Side-chain swaps in a nanobody designed against flagellar FliJ

The target was the flagellar FliJ protein from Palleronia: MSRKRGSGLETLMRLRRHRVQEIGRELVDLDAAIRRHESDKRALAETRFERADQDLPEAARFTADFVRHAGELLRAQEAEIEKLEETTREAQAQLRDAFIDLKRIELTHKAQQARERRQRDRRETQVIEEQTLMRWGRDD

The starting nanobody binder, numbered sequentially along its chain, was: DVQLQASGGGSVQAGGSLRLSCVASQNISRFFSMGWYRQVPGSQRERVALILKENAFYAGSVEGRFTISRDNAKNSIYLQMNNLKPEDSAVYYCRAGGYDDYWGQGTQVTVSS

The two are predicted to dock like this:
Amino acid sequence: MSRKRGSGLETLMRLRRHRVQEIGRELVDLDAAIRRHESDKRALAETRFERADQDLPEAARFTADFVRHAGELLRAQEAEIEKLEETTREAQAQLRDAFIDLKRIELTHKAQQARERRQRDRRETQVIEEQTLMRWGRDD
Amino acid sequence: DVQLQASGGGSVQAGGSLRLSCVASQNISRFFSMGWYRQVPGSQRERVALILKENAFYAGSVEGRFTISRDNAKNSIYLQMNNLKPEDSAVYYCRAGGYDDYWGQGTQVTVSS
Repeated sequence: MSRKRGSGLETLMRLRRHRVQEIGRELVDLDAAIRRHESDKRALAETRFERADQDLPEAARFTADFVRHAGELLRAQEAEIEKLEETTREAQAQLRDAFIDLKRIELTHKAQQARERRQRDRRETQVIEEQTLMRWGRDD
Repeated sequence: DVQLQASGGGSVQAGGSLRLSCVASQNISRFFSMGWYRQVPGSQRERVALILKENAFYAGSVEGRFTISRDNAKNSIYLQMNNLKPEDSAVYYCRAGGYDDYWGQGTQVTVSS
């Protein structure tokens, strides 16, 4: 069981790296969606402003209806951006937690390997020292 | 320790509709990321739909035709597939992205001309 602990940690590290990468890709999706909504919002605001500046009296009613409707669409875009920004903050928190966890696992794995190497080296040194002393015959 | 069970596949004619369901053994509110993938034999799985909390994202080939949704009370996510095309034929897998990745067993969708 404990003989395979290093192997188990390597598998866990790989799974955690994959999760970190996946959250990163999800953040790219969220950012792209925010940029699309921001672009749509700018286009709506520009069109709404241009229509509000028309001075044709007979078109005034159509212009007012369009400007009001465009305003409603702008508020809908703002609401979508706010939802996406909240989701982004949550994804960023999950990324930070996943990255911290990955680093803890990596450090644990390195420390375990170093301890195992030191124990192996000590045993080998003791065997060599015992063999050397026996060959000289002084300790018999 | 999360099990996902996908269902709702079947055979339909082109232009038809199907609704896939994926039921989780644990509370799905714990999963930030859930989605649907599909695979045709000999190809890699492709992401079809993703839901991040209440924000949905779609592959370009299905946008406007497919809708992903979640129902926390039933521990389920769904994929409503409308105006199905023969190229939508595949095995559909649900996924929950938490600390580990969890996958359903898949459900076959076959769309005839």

All structures and effects came from computational predictions and comparisons between them, not from measurement.

The first design swapped binder S to D at position 33 and F to L at position 57. S33 had hydrogen-bonded to target E26, and F57 had rested against target D29, L30 and A33. Versus the starting reference, predicted binding was far worse. No reliable pose emerged, and D33 may have repelled target E26.

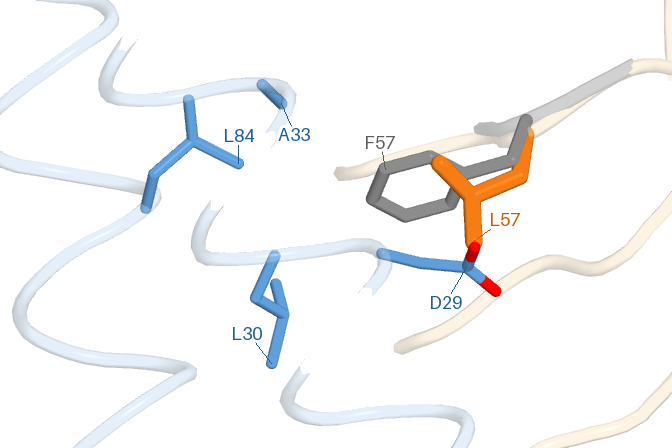
F to L at position 57, overlaid on the reference pose near target D29, L30 and A33, with the old side chain gray, the new orange and target residues blue. Each close-up shows one of several predicted models, with close polar atoms joined by dashes; the text counts only contacts that most of the models share.

The next design combined L to K at position 52 with G to L at position 98. L52 had touched target E26 and L30, while the G98 backbone hydrogen-bonded to target R19. The swaps greatly destabilized the modelled complex. The binder's placement became uncertain, perhaps because lysine brought charge into a partly nonpolar contact.

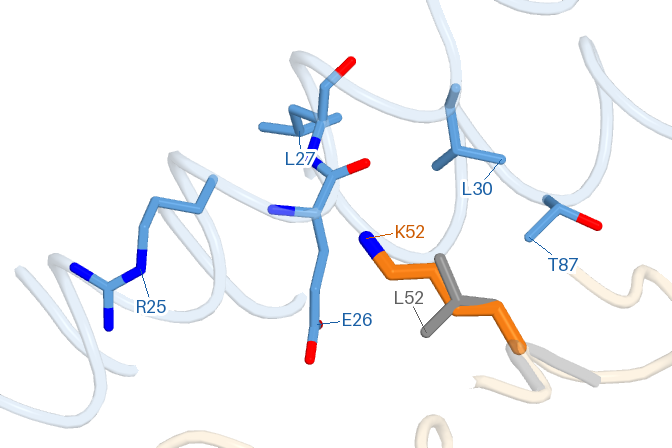
L to K at position 52, overlaid on the reference pose near target E26 and L30.

L to Y at position 52 came with D to N at position 101, whose aspartate had hydrogen-bonded to target H18. Predicted binding worsened sharply. No dependable pose remained, and tyrosine may have been too bulky for the leucine's site.

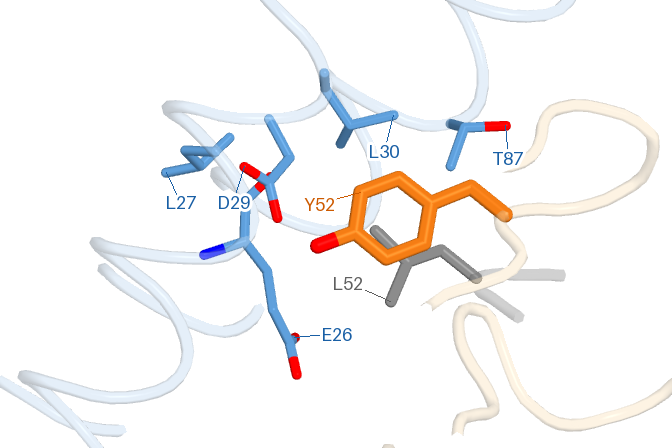
L to Y at position 52, near target E26 and L30.

L to N at position 50 accompanied N to T at position 55. L50 had grazed target E26 and D29, while N55 touched target L84 and hydrogen-bonded to target T87. This variant was predicted to bind better and became the reference. N50 still grazed E26, and T55 kept only the L84 contact, so the contacts did not explain the gain.

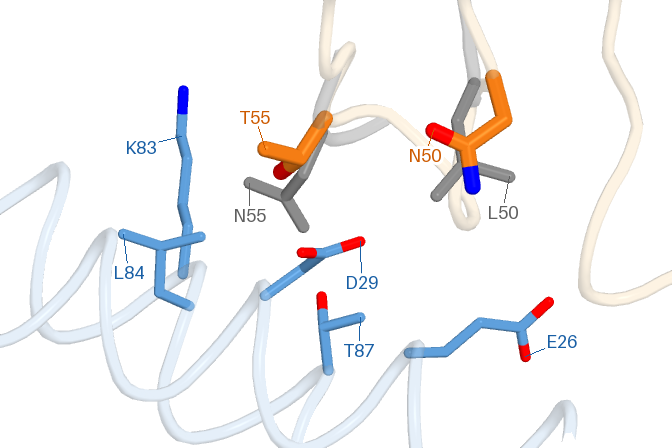
N to T at position 55 and L to N at position 50, near target E26, D29, L84 and T87.

M to V at position 34, which had no steady target contact, joined G to N at position 98, beside target R19. Versus the reference, predicted binding was better, and both swaps were kept. V34 made no steady contact, while N98 retained the backbone bond and touched target Q94. Binder E54, R95 and Y99 gained contacts with target K83, R19 and Q94, respectively, plausibly outweighing the lost bond to target H18.

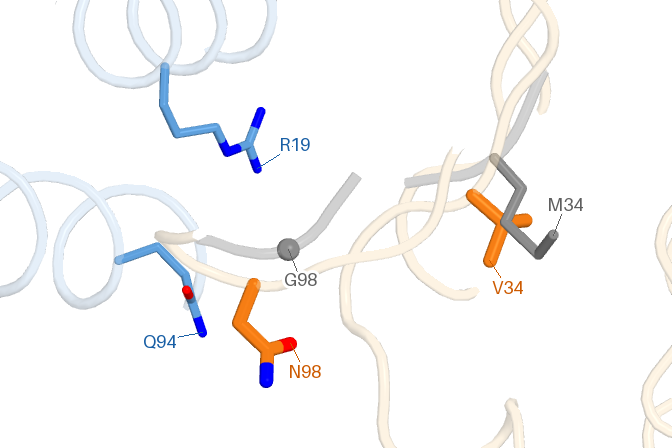
G to N at position 98 and M to V at position 34, with target R19 and Q94.

F to I at position 32 was paired with F to L at position 57. F32 had lain against target T87, E90, A91 and Q94. The pair strongly destabilized the predicted complex. I32 reached only target E90, L57 met target E26 and L30, and salt bridges to target E90 and K83 disappeared. The smaller side chains probably covered the helices less well.

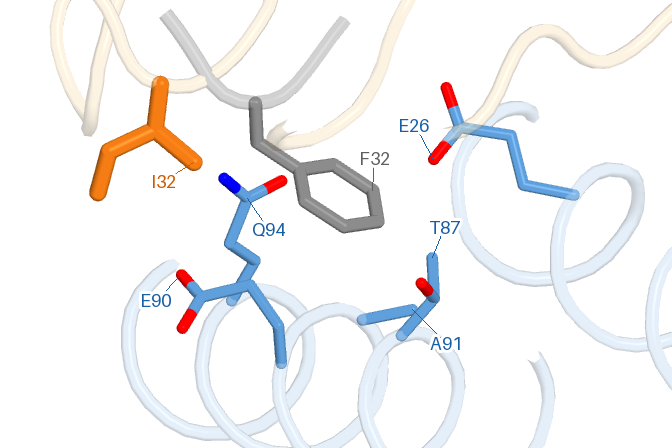
F to I at position 32, near target T87, E90, A91 and Q94.

Y to H at position 99 came with D to S at position 101. Y99 had touched target D97, A98 and D101 and made a backbone hydrogen bond to target Q94, while binder D101 grazed target R19. Predicted binding improved, making this the reference. H99 added side-chain-level contact with target Q94 and a hydrogen bond to target D101, and S101 still grazed R19. Either histidine's fit or the removal of negative charge may have helped.

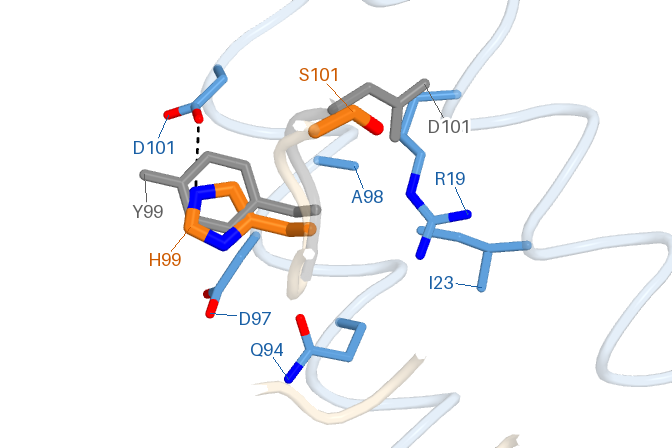
Y to H at position 99 and D to S at position 101, near target R19, Q94, D97, A98 and D101.

S to R at position 33 joined K to I at position 53. S33 had skimmed target R19, and K53 had formed a salt bridge with target E90. The variant was predicted to bind far worse. It had no reliable pose, possibly because isoleucine could not form that bridge and arginine crowded the interface.

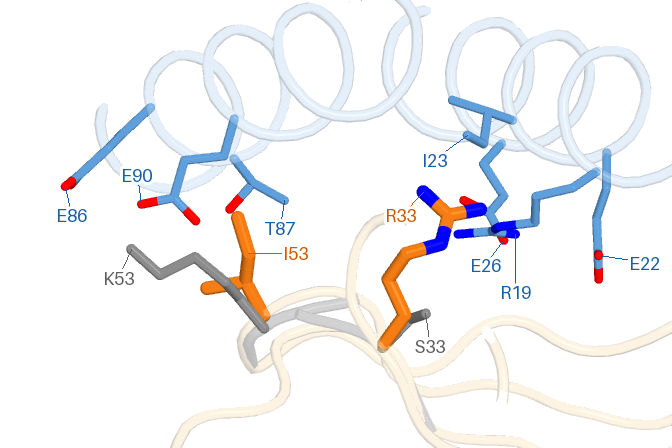
K to I at position 53 and S to R at position 33, overlaid on the reference pose near target R19, E26 and E90.

F to R at position 32 and S to D at position 33 replaced the ring against target A91 and the serine near target R19. Versus the reference, computed binding was much weaker. No convincing pose was found, suggesting that charge suited one or both sites poorly.

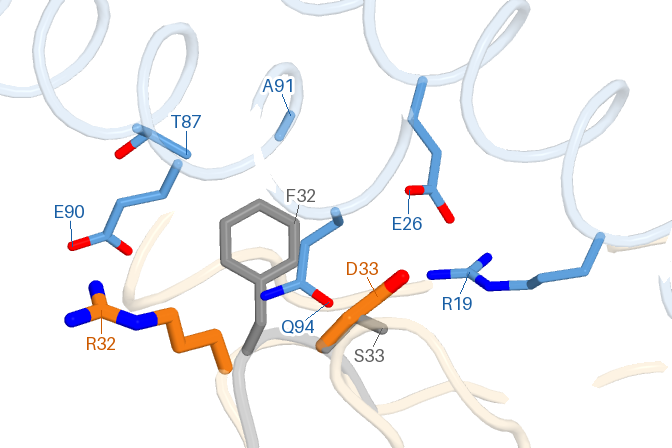
F to R at position 32 and S to D at position 33, overlaid on the reference pose near target R19, E26, E90 and A91.

L to V at position 52 and H to Y at position 99 altered residues touching target E26 and L30, and target Q94, D97, A98 and D101, respectively. The swaps destabilized the modelled complex. V52 kept only E26, probably being too short to reach L30, and Y99 lacked the histidine residue's hydrogen bonds.

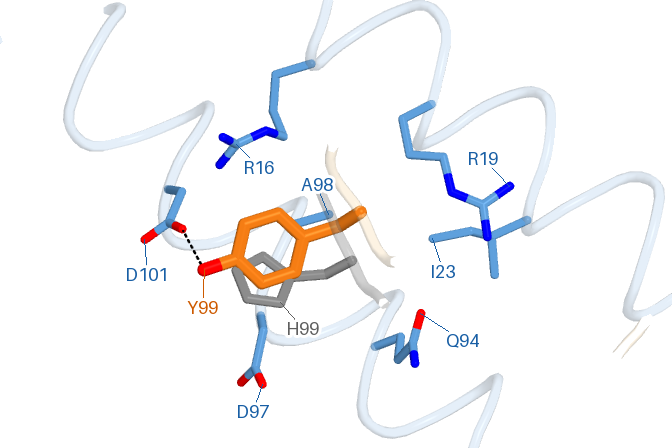
H to Y at position 99, near target Q94, D97, A98 and D101.

F to W at position 32, against target T87, E90, A91 and Q94, accompanied T to Y at position 55, against target L84. Predicted binding held about level, and the reference stayed. W32 kept those contacts and hydrogen-bonded to E90, while Y55 additionally reached target E80 and T87. Larger rings seemed tolerated, although the extra contacts brought no clear gain.

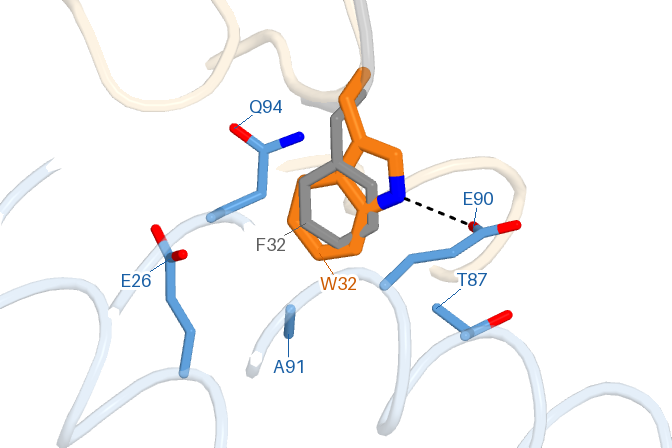
F to W at position 32, near target T87, E90, A91 and Q94.

F to A at position 57, over target D29, L30 and A33, joined R to Q at position 95, whose arginine lay against the like-charged target R19. The variant was predicted to bind far worse. The pose shifted, A57 touched only D29, and Q95 grazed R19. Losing the ring probably outweighed any relief of repulsion.

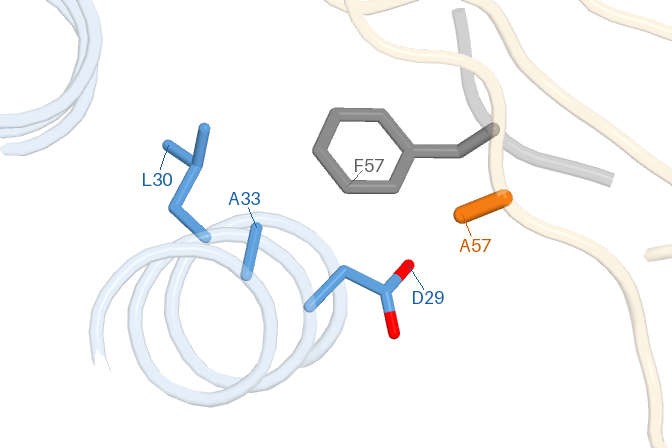
F to A at position 57, near target D29, L30 and A33.

F to E at position 57 replaced the same ring, alongside S to N at position 101, near target R19. Versus the reference, expected binding was far poorer. The pose was unresolved, and glutamate may have repelled target D29.

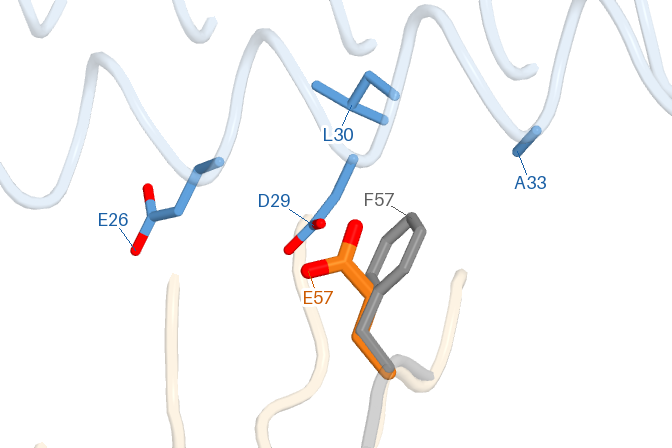
F to E at position 57, overlaid on the reference pose near target E26, D29, L30 and A33.

N to V at position 50, which had grazed target E26, came with F to W at position 57. Together they severely destabilized the predicted complex. No trustworthy pose emerged, so crowding by tryptophan and lost polarity at position 50 both remained possible causes.

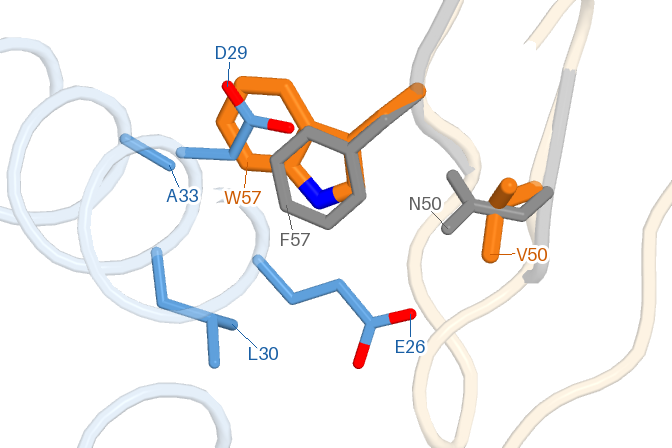
F to W at position 57 and N to V at position 50, overlaid on the reference pose near target E26, D29, L30 and A33.

F to R at position 32 was combined with N to K at position 98, whose backbone had bonded to target R19. Predicted binding worsened greatly. The binder could not be placed reliably, perhaps because the ring was gone and lysine repelled R19.

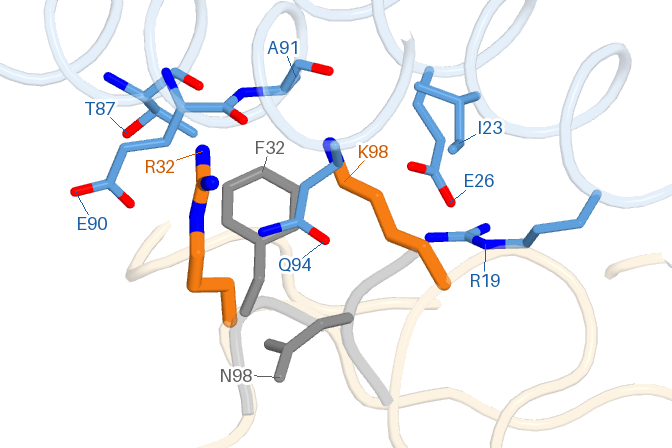
F to R at position 32 and N to K at position 98, overlaid on the reference pose near target R19, E90 and Q94.

N to K at position 50, near target E26, accompanied H to N at position 99, which had bonded to target Q94 and D101. This variant was modelled to bind far worse. K50 only skimmed target E22 and E26, N99 touched only target A98, and binder R47 lost its salt bridge to target D29. Asparagine was probably too small to replace the ring.

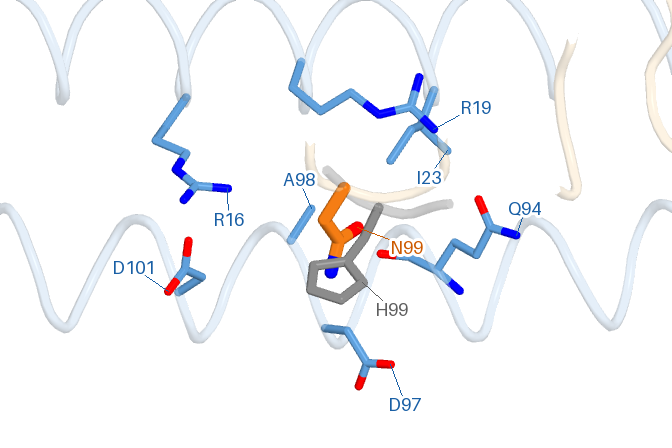
H to N at position 99, near target Q94, D97, A98 and D101.

K to R at position 53 and N to E at position 98 changed the partners of target E90 and R19. Versus the reference, predicted binding was worse. Both interactions survived and R53 also touched target T87, but binder H99 lost target Q94 and binder Y37 no longer rested against target E22, suggesting an indirect cost.

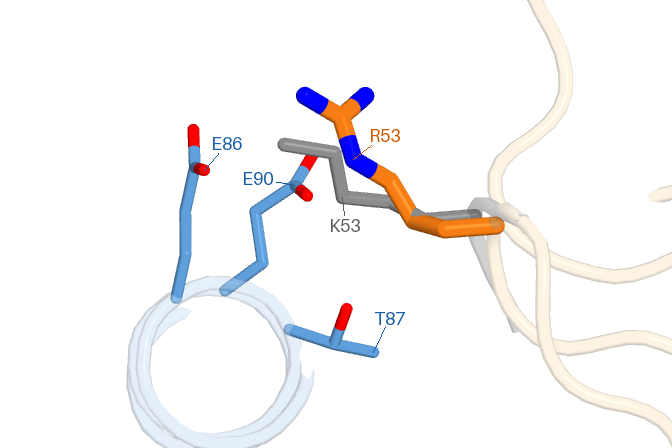
K to R at position 53, near target E86, T87 and E90.

The best design carried V34, N50, T55, N98, H99 and S101 and was predicted to bind far better than the start: DVQLQASGGGSVQAGGSLRLSCVASQNISRFFSVGWYRQVPGSQRERVANILKETAFYAGSVEGRFTISRDNAKNSIYLQMNNLKPEDSAVYYCRAGNHDSYWGQGTQVTVSS

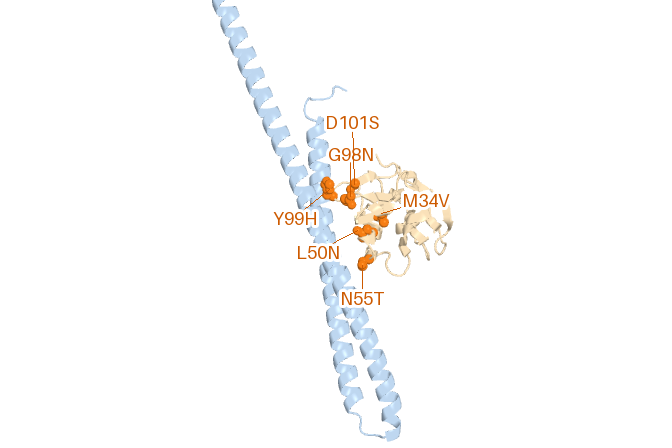
The final complex, with the target pale blue, the binder pale orange and side chains differing from the start as orange spheres.

Overall, the predictions favored a binder that covered the target's helices with an aromatic ring at position 32 (F, or possibly W), leucine at 52 and phenylalanine at 57, the last two sharing target L30. Around these, binder R47 and K53 paired with target D29 and E90, and binder Y37 hydrogen-bonded to target E22. They also favored histidine at 99, reaching target Q94 and D101, and small, neutral polar residues at 33, 50, 55, 98 and 101. Because swaps came in pairs, each individual preference remained an inference. The predictions argued against shrinking the rings at 32, 57 or 99, replacing L52 or F57 with either larger or smaller residues, and introducing charge at 32, 33, 50, 52, 57 or 98.